Biochemist: The starting design is a 66-residue minibinder against a gluconate 2-dehydrogenase subunit 3 family protein from the Bacteroidota/Chlorobiota group.

The binder is: SERLRRLLRKIDEAYRIYEEDKREAEERGASPDSLDEIEYKFFQRIERVFIEYEEEIEEEERRRRQ

The target is: MIPQFKNLNESEKTALLDAPALIAVLIAGADNNIDEKEINYSEKIAHYRAGNNESMLQDYYLEVDKFIHDAIAQQINTLPKDLIERQNILSEELAKLNEILPKLDKGFATELYKSYLTFATSVAKSSGGLWGYASITPEEERLLGLSMINNPAL

Predicted starting complex, target first:
């Protein structure tokens, strides 16, 4: 159970729990092909965060860890192959968090938002290895900022 | 920005260390536990890099307000 979600309905809880899967697909598929290595890595990030007992987000990522594999698979199976259409759909879904994050404690929402940014950056860099670390495009840099999600600290 | 470029370089260095450690361990037939330890150290390194990055941003914001 995630105590910070006590005032949310089931749809709102689901939207927040699905966000890492949406971000993983958005970032792993940013160059058109969805890279399985980046997808596998995103699941490991969620798992590592679920094990971090020093984090206020541990309970959240414990729940994410249970479902992220299936959530990603569902997104990949249902999203269009066209890069622009896929990005628009994922962005619209992530933008729904803007109606939800303000309902959370501000400190918790801020940490959750920060975790989405670090999650996105980590996934993006996981496919780069040595040869790709300097090749993040301007569009990928915009995506890493998750501009469709408002910073709840502001 | 220079801060963002520095963040990305630190993340790339963490990957380089991880990939080299993994390659060397696989060449010597390391156990699954040894490979898990290498991966755990990588994630620890990544989280530390992000903590430092966030602290730099917060410190700069504090200076701008005063």
């Amino acid at each position: 159970m995630i105590p910070q979600f006590k005032n949310l309905n089931e749809s709102e809880k689901t939207a927040l729990l699905d966000a890492p899967a949406l971000i993983a697909v958005l970032i792993a598929g940013a160059d058109n092909n969805i890279d399985e290595k980046e997808i596998n890595y995103s699941e490991k990030i969620a798992h590592y965060r679920a094990g971090n007992n020093e984090s206020m987000l541990q309970d959240y990522y414990l729940e994410v860890d249970k479902f992220i594999h299936d959530a990603i698979a569902q997104q990949i199976n249902t999203l269009p192959k066209d890069l622009i259409e896929r990005q628009n759909i994922l962005s619209e879904e992530l933008a729904k968090l803007n109606e939800i994050l303000p309902k959370l404690d501000k400190g918790f929402a801020t940490e959750l938002y920060k975790s989405y940014l670090t999650f996105a950056t980590s996934v993006a860099k996981s496919s780069g290895g040595l040869w790709g670390y300097a090749s993040i495009t301007p569009e990928e840099e915009r995506l890493l900022g998750l501009s469709m999600i408002n910073n709840p600290a502001l | 920005s220079e801060r963002l470029r520095r963040l990305l370089r630190k993340i790339d260095e963490a990957y380089r260390i991880y990939e080299e450690d993994k390659r060397e361990a696989e060449e010597r037939g390391a156990s699954p536990d040894s490979l898990d330890e290498i991966e755990y150290k990588f994630f620890q390194r990544i989280e530390r890099v992000f903590i430092e990055y966030e602290e730099e941003i917060e410190e700069e914001e504090r200076r701008r307000r005063q």

How do they sit together?

Structural biologist: Every structure and effect here is predicted, with no binding measurements involved. On the binder's first helix, I11 and D12 meet target K125, while Y15 reaches target Y41 and the loop around S126. On the second, F43 rests against target Y41, K44, I45 and Y48, and F50 covers target T118 and T121. Binder E39, E47 and E58 form salt bridges with target K44, R49 and K114. This design is our reference until another outperforms it.

Biochemist: What do the binder mutations E54W and E58W do in the first trial?

Structural biologist: Predicted binding is about level, so the reference stays. E54 only grazes the target, whereas W54 lies against target L117, T118 and L144. W58 trades the salt bridge for packing around target K114, and the pose shifts. The added surface may be offset by contacts lost at binder Y15.

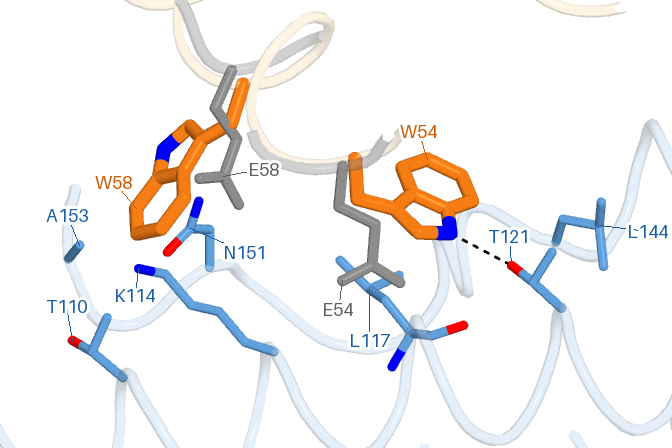
E54W and E58W near target K114, L117 and L144, with the old binder laid onto the new pose, old side chains gray, new ones orange and target residues blue. Each close-up shows one of several predicted models, with close polar atoms joined by dashes; some don't hold up in repeat predictions, and the text doesn't count them.

Biochemist: What about F43L?

Structural biologist: It underperforms in silico. The phenyl ring spans target Y41, K44, I45 and Y48, and with leucine the binder cannot be placed reliably. Leucine's shape may fit that patch poorly.

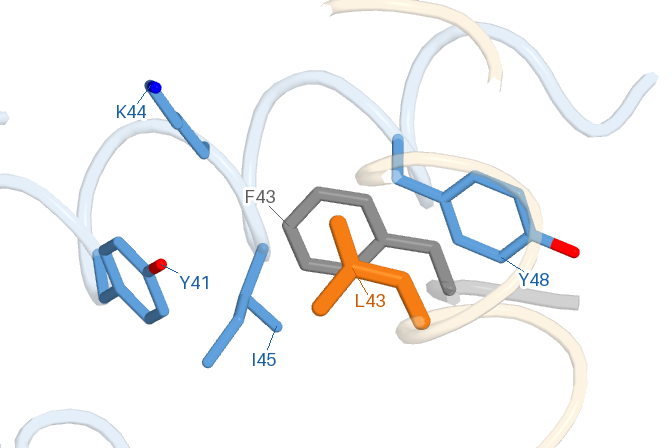
F43L beside target Y41, K44, I45 and Y48.

Biochemist: And F43M?

Structural biologist: Also a predicted loss, again without a dependable pose. Methionine is hydrophobic and flexible, so hydrophobicity alone seems insufficient to replace the ring on that target helix.

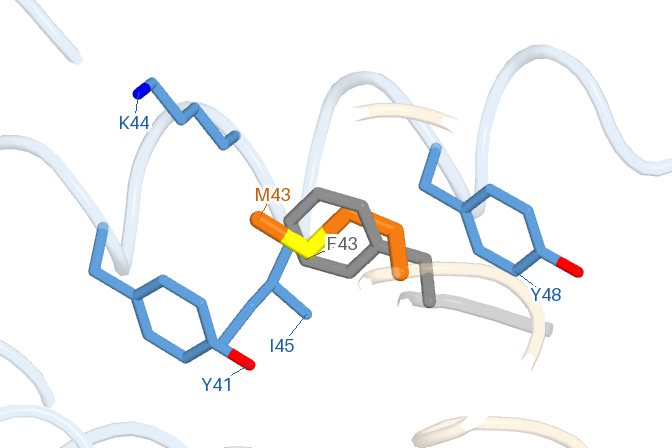
F43M with target Y41, K44, I45 and Y48.

Biochemist: How does F42Y fare, one position earlier?

Structural biologist: It makes no appreciable predicted difference and is not kept. The ring still leans on target Y41, and its new hydroxyl adds a hydrogen bond there. Binder Y15 loses packing, however, which may cancel any benefit.

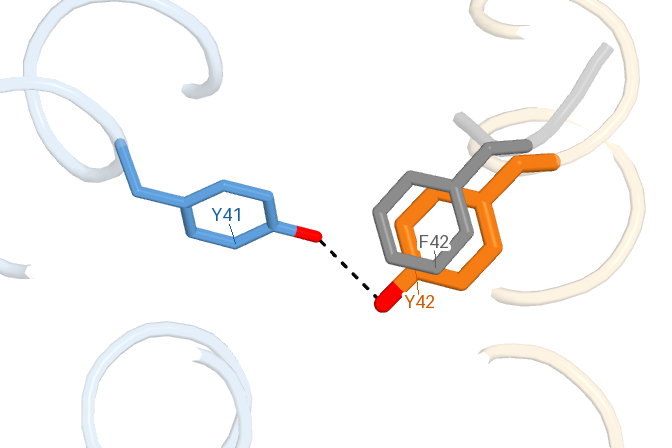
F42Y next to target Y41.

Biochemist: What happens with Y15L and F50L together?

Structural biologist: They roughly tie with the reference in silico, so it stands. L15 gives up the tyrosine's hydrogen bonds and only brushes target W131. L50 still covers target T118 and T121 and adds S122 in a shifted pose. Neither aromatic ring appears indispensable.

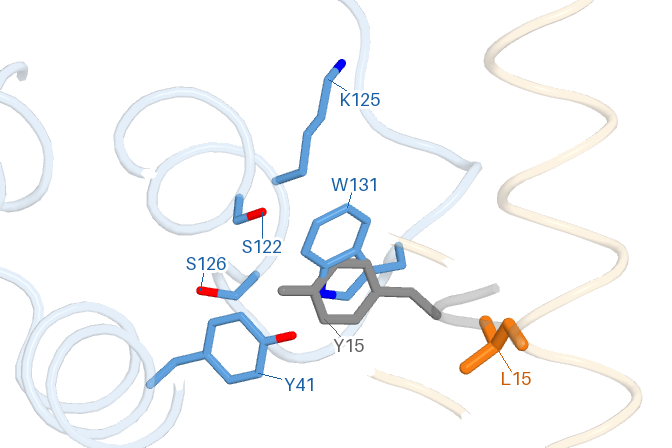
Y15L among target Y41, K125, S126 and W131.

Biochemist: And the charge reversal E47K?

Structural biologist: That gives a poorer predicted binder. The glutamate lies against target Y48 and pairs with target R49, while the lysine variant has no trustworthy placement. Plausibly, an attraction to the arginine becomes a repulsion.

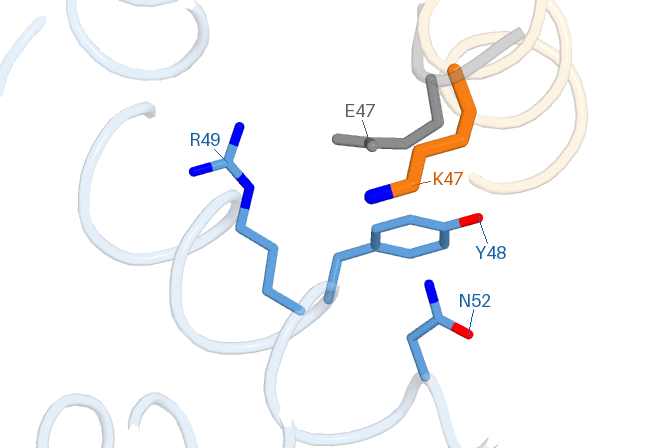
E47K near target Y48, R49 and N52, with the variant laid onto the earlier design's pose.

Biochemist: The next trial combines Y15R and F42L. What follows?

Structural biologist: A predicted gain, and both mutations enter the reference. R15 drops the tyrosine's contact with target Y41 but stays against target K125 and S126, hydrogen bonding to the K125 backbone. Arginine's long chain and hydrogen-bond donors suit exposed backbone carbonyls. L42 largely withdraws from target Y41. Since they change together, neither can take the credit alone.

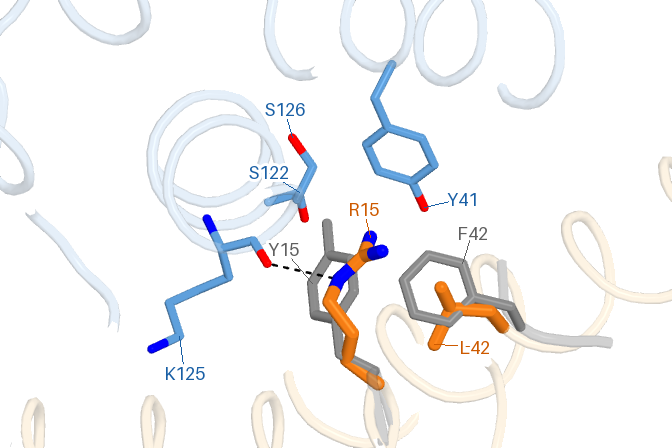
Y15R and F42L with target Y41, S122, K125 and S126.

Biochemist: On that background, what does I11Y do?

Structural biologist: It underperforms by a wide margin in silico. Isoleucine on the first helix rests against target K125, and with tyrosine no convincing pose emerges. The larger ring may be hard to accommodate.

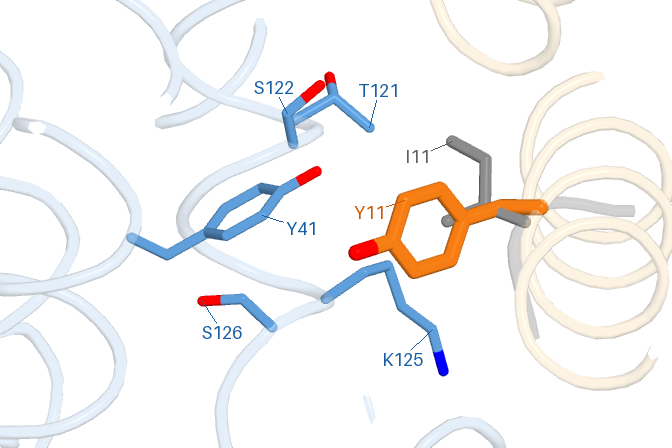
I11Y near target T121, S122, K125 and S126.

Biochemist: And R15F with E39M?

Structural biologist: The pair is a predicted loss. F15 lies against target Y41, K125 and S126 but lacks arginine's hydrogen bond to the backbone. M39 keeps the packing with target Y41 and K44 but cannot form the salt bridge. Losing either polar interaction could be responsible.

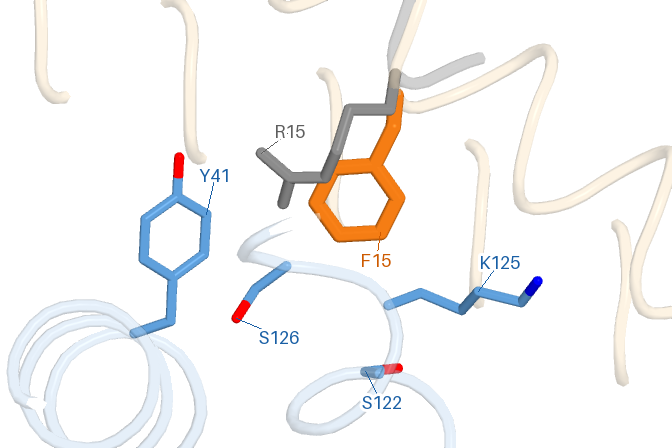
R15F beside target Y41, K125 and S126.

Biochemist: What about S1A, at the binder's N-terminus?

Structural biologist: It is a poorer predicted binder. Serine only skims target E141, and alanine makes no consistent contact. So small a difference in contacts does not explain the result.

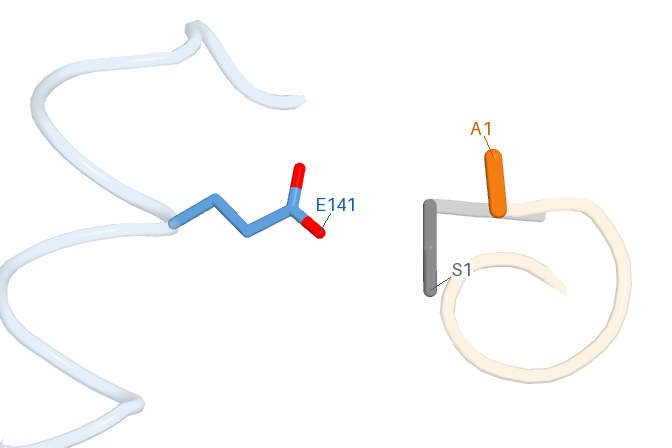
S1A and target E141.

Biochemist: How does L8D compare?

Structural biologist: It underperforms the reference in silico. Leucine on the first helix touches target K125 and I136. Aspartate instead forms a salt bridge with target K125 and a hydrogen bond to target Y133, but the pose shifts and binder D12 loses its own bridge to that lysine. The mutation seems to swap one ion pair for another while sacrificing hydrophobic packing.

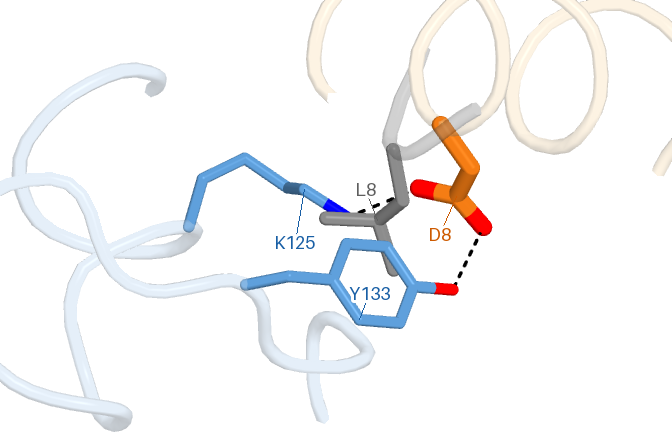
L8D with target K125 and Y133, the old binder laid onto the new pose.

Biochemist: What does F43I give?

Structural biologist: A better predicted binder, which becomes the reference. Phenylalanine in this background contacts target I45, Y48 and R49, whereas isoleucine covers Y41, K44, I45 and Y48. Binder D36 also gains a salt bridge with target K44. Branching close to the backbone may suit this patch in a way leucine and methionine do not, although those trials lack Y15R and F42L, so the comparison is imperfect.

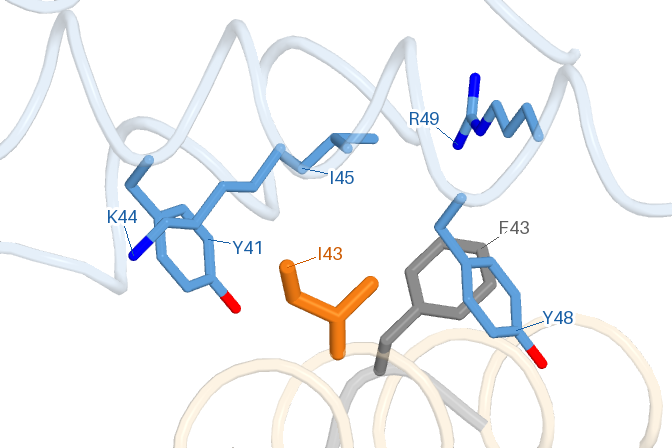
F43I among target Y41, K44, I45, Y48 and R49.

Biochemist: And F50N, further along that helix?

Structural biologist: It outperforms the reference in silico and is carried forward. The ring lies across target T118, T121 and S122, all bearing hydroxyls. Asparagine keeps the T118 contact and hydrogen bonds to S122, plausibly a better match for that polar surface. The pose also shifts, bringing binder S1, L4 and L7 against target E141, L144 and T121 while breaking the bridge from binder D36, so the gain may extend beyond one bond.

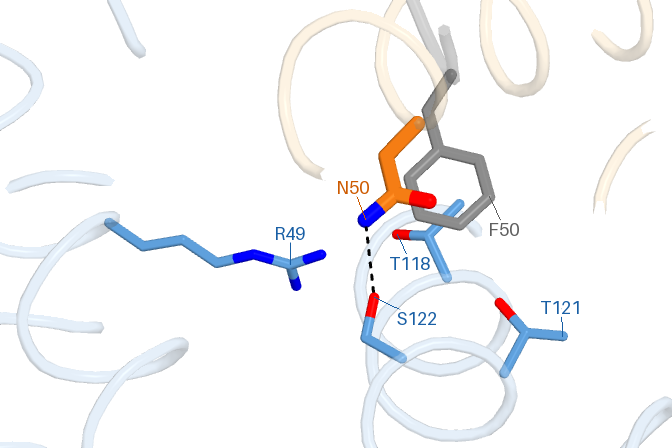
F50N facing target T118, T121 and S122.

Biochemist: What comes of L4A with E54D?

Structural biologist: A large predicted loss, with no reliable pose. In the reference, L4 nestles against target I136 and L144, while E54 touches target K114 and hydrogen bonds to target T118. Both replacements are shorter and may fail to reach their partners, but the trial cannot separate their effects.

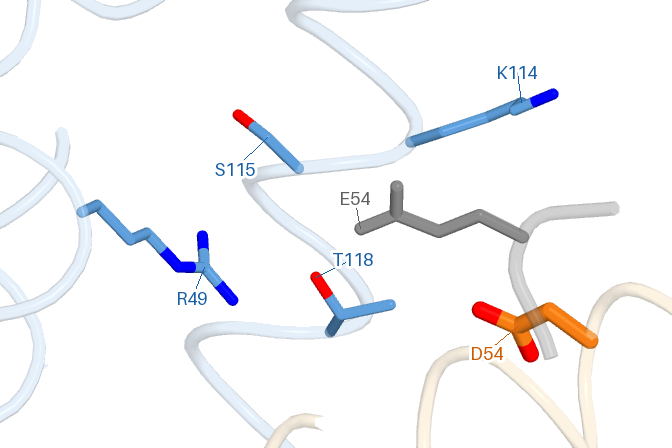
E54D near target K114, S115 and T118.

Biochemist: And S1D with N50L?

Structural biologist: That is a much poorer predicted binder. D1 loses the serine's backbone hydrogen bond to target E141, perhaps through charge repulsion. L50 covers target T118, T121 and S122 without the hydrogen bond, and the pose shifts, stripping contacts from binder L4 and L7. Leucine at position 50 is tolerated earlier alongside Y15L, though in place of phenylalanine, so it cannot simply take all the blame.

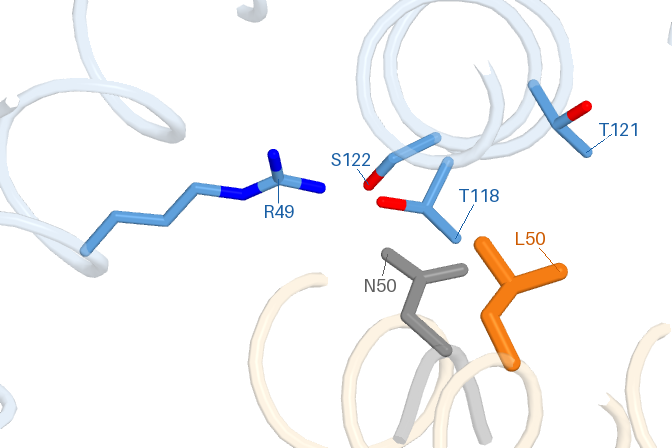
N50L facing target T118, T121 and S122.

Biochemist: How does I11L turn out?

Structural biologist: It underperforms heavily in silico. Leucine retains the contact with target K125 and adds T121, while binder I43 loses target I45 and binder I46 loses target S126. Together with I11Y, this suggests that isoleucine's shape matters here, though the contacts hardly explain so large a drop.

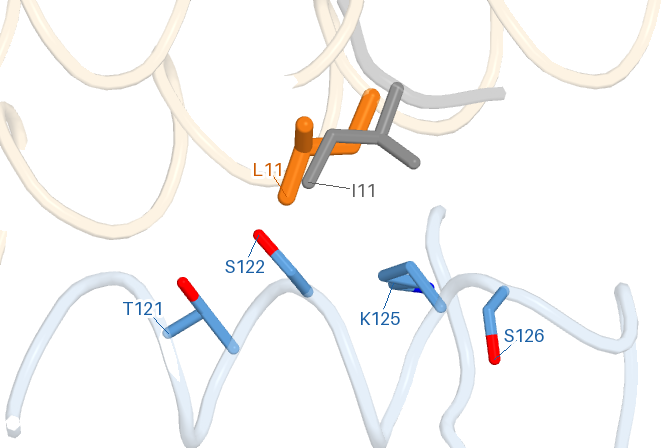
I11L beside target T121, S122, K125 and S126.

Biochemist: Which design is best overall?

Structural biologist: The one carrying Y15R, F42L, F43I and F50N. It is a far better predicted binder than the start, with a confidently modelled interface.

Its sequence is: SERLRRLLRKIDEARRIYEEDKREAEERGASPDSLDEIEYKLIQRIERVNIEYEEEIEEEERRRRQ

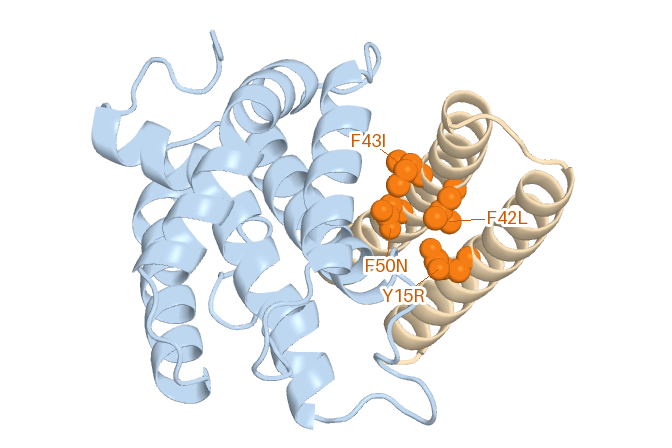
The whole final complex, with the target pale blue, the binder pale orange and side chains that differ from the start as orange spheres.

Biochemist: So what does this target want from a binder?

Structural biologist: Along the first helix, the predictions favor leucines at 4 and 8 against target I136 and L144, isoleucine at 11 and aspartate at 12 against target K125, and serine at the preceding N-terminus. They favor arginine at 15, bonding to the target's loop backbone, at least when paired with leucine at 42.

On the second helix, they favor isoleucine at 43 against target Y41, I45 and Y48, and asparagine at 50 facing target S122. Glutamates at 39, 47 and 58 pair with target K44, R49 and K114, and another at 54 reaches target T118.

They disfavor lysine at binder position 47, aspartate at 8, leucine or tyrosine at 11 and, in the starting background, leucine or methionine at 43. Extra aromatic bulk at 54 and 58 brings no predicted gain. Exact side-chain shape on the hydrophobic patches, and polar partners for the polar ones, appear to count for more than size.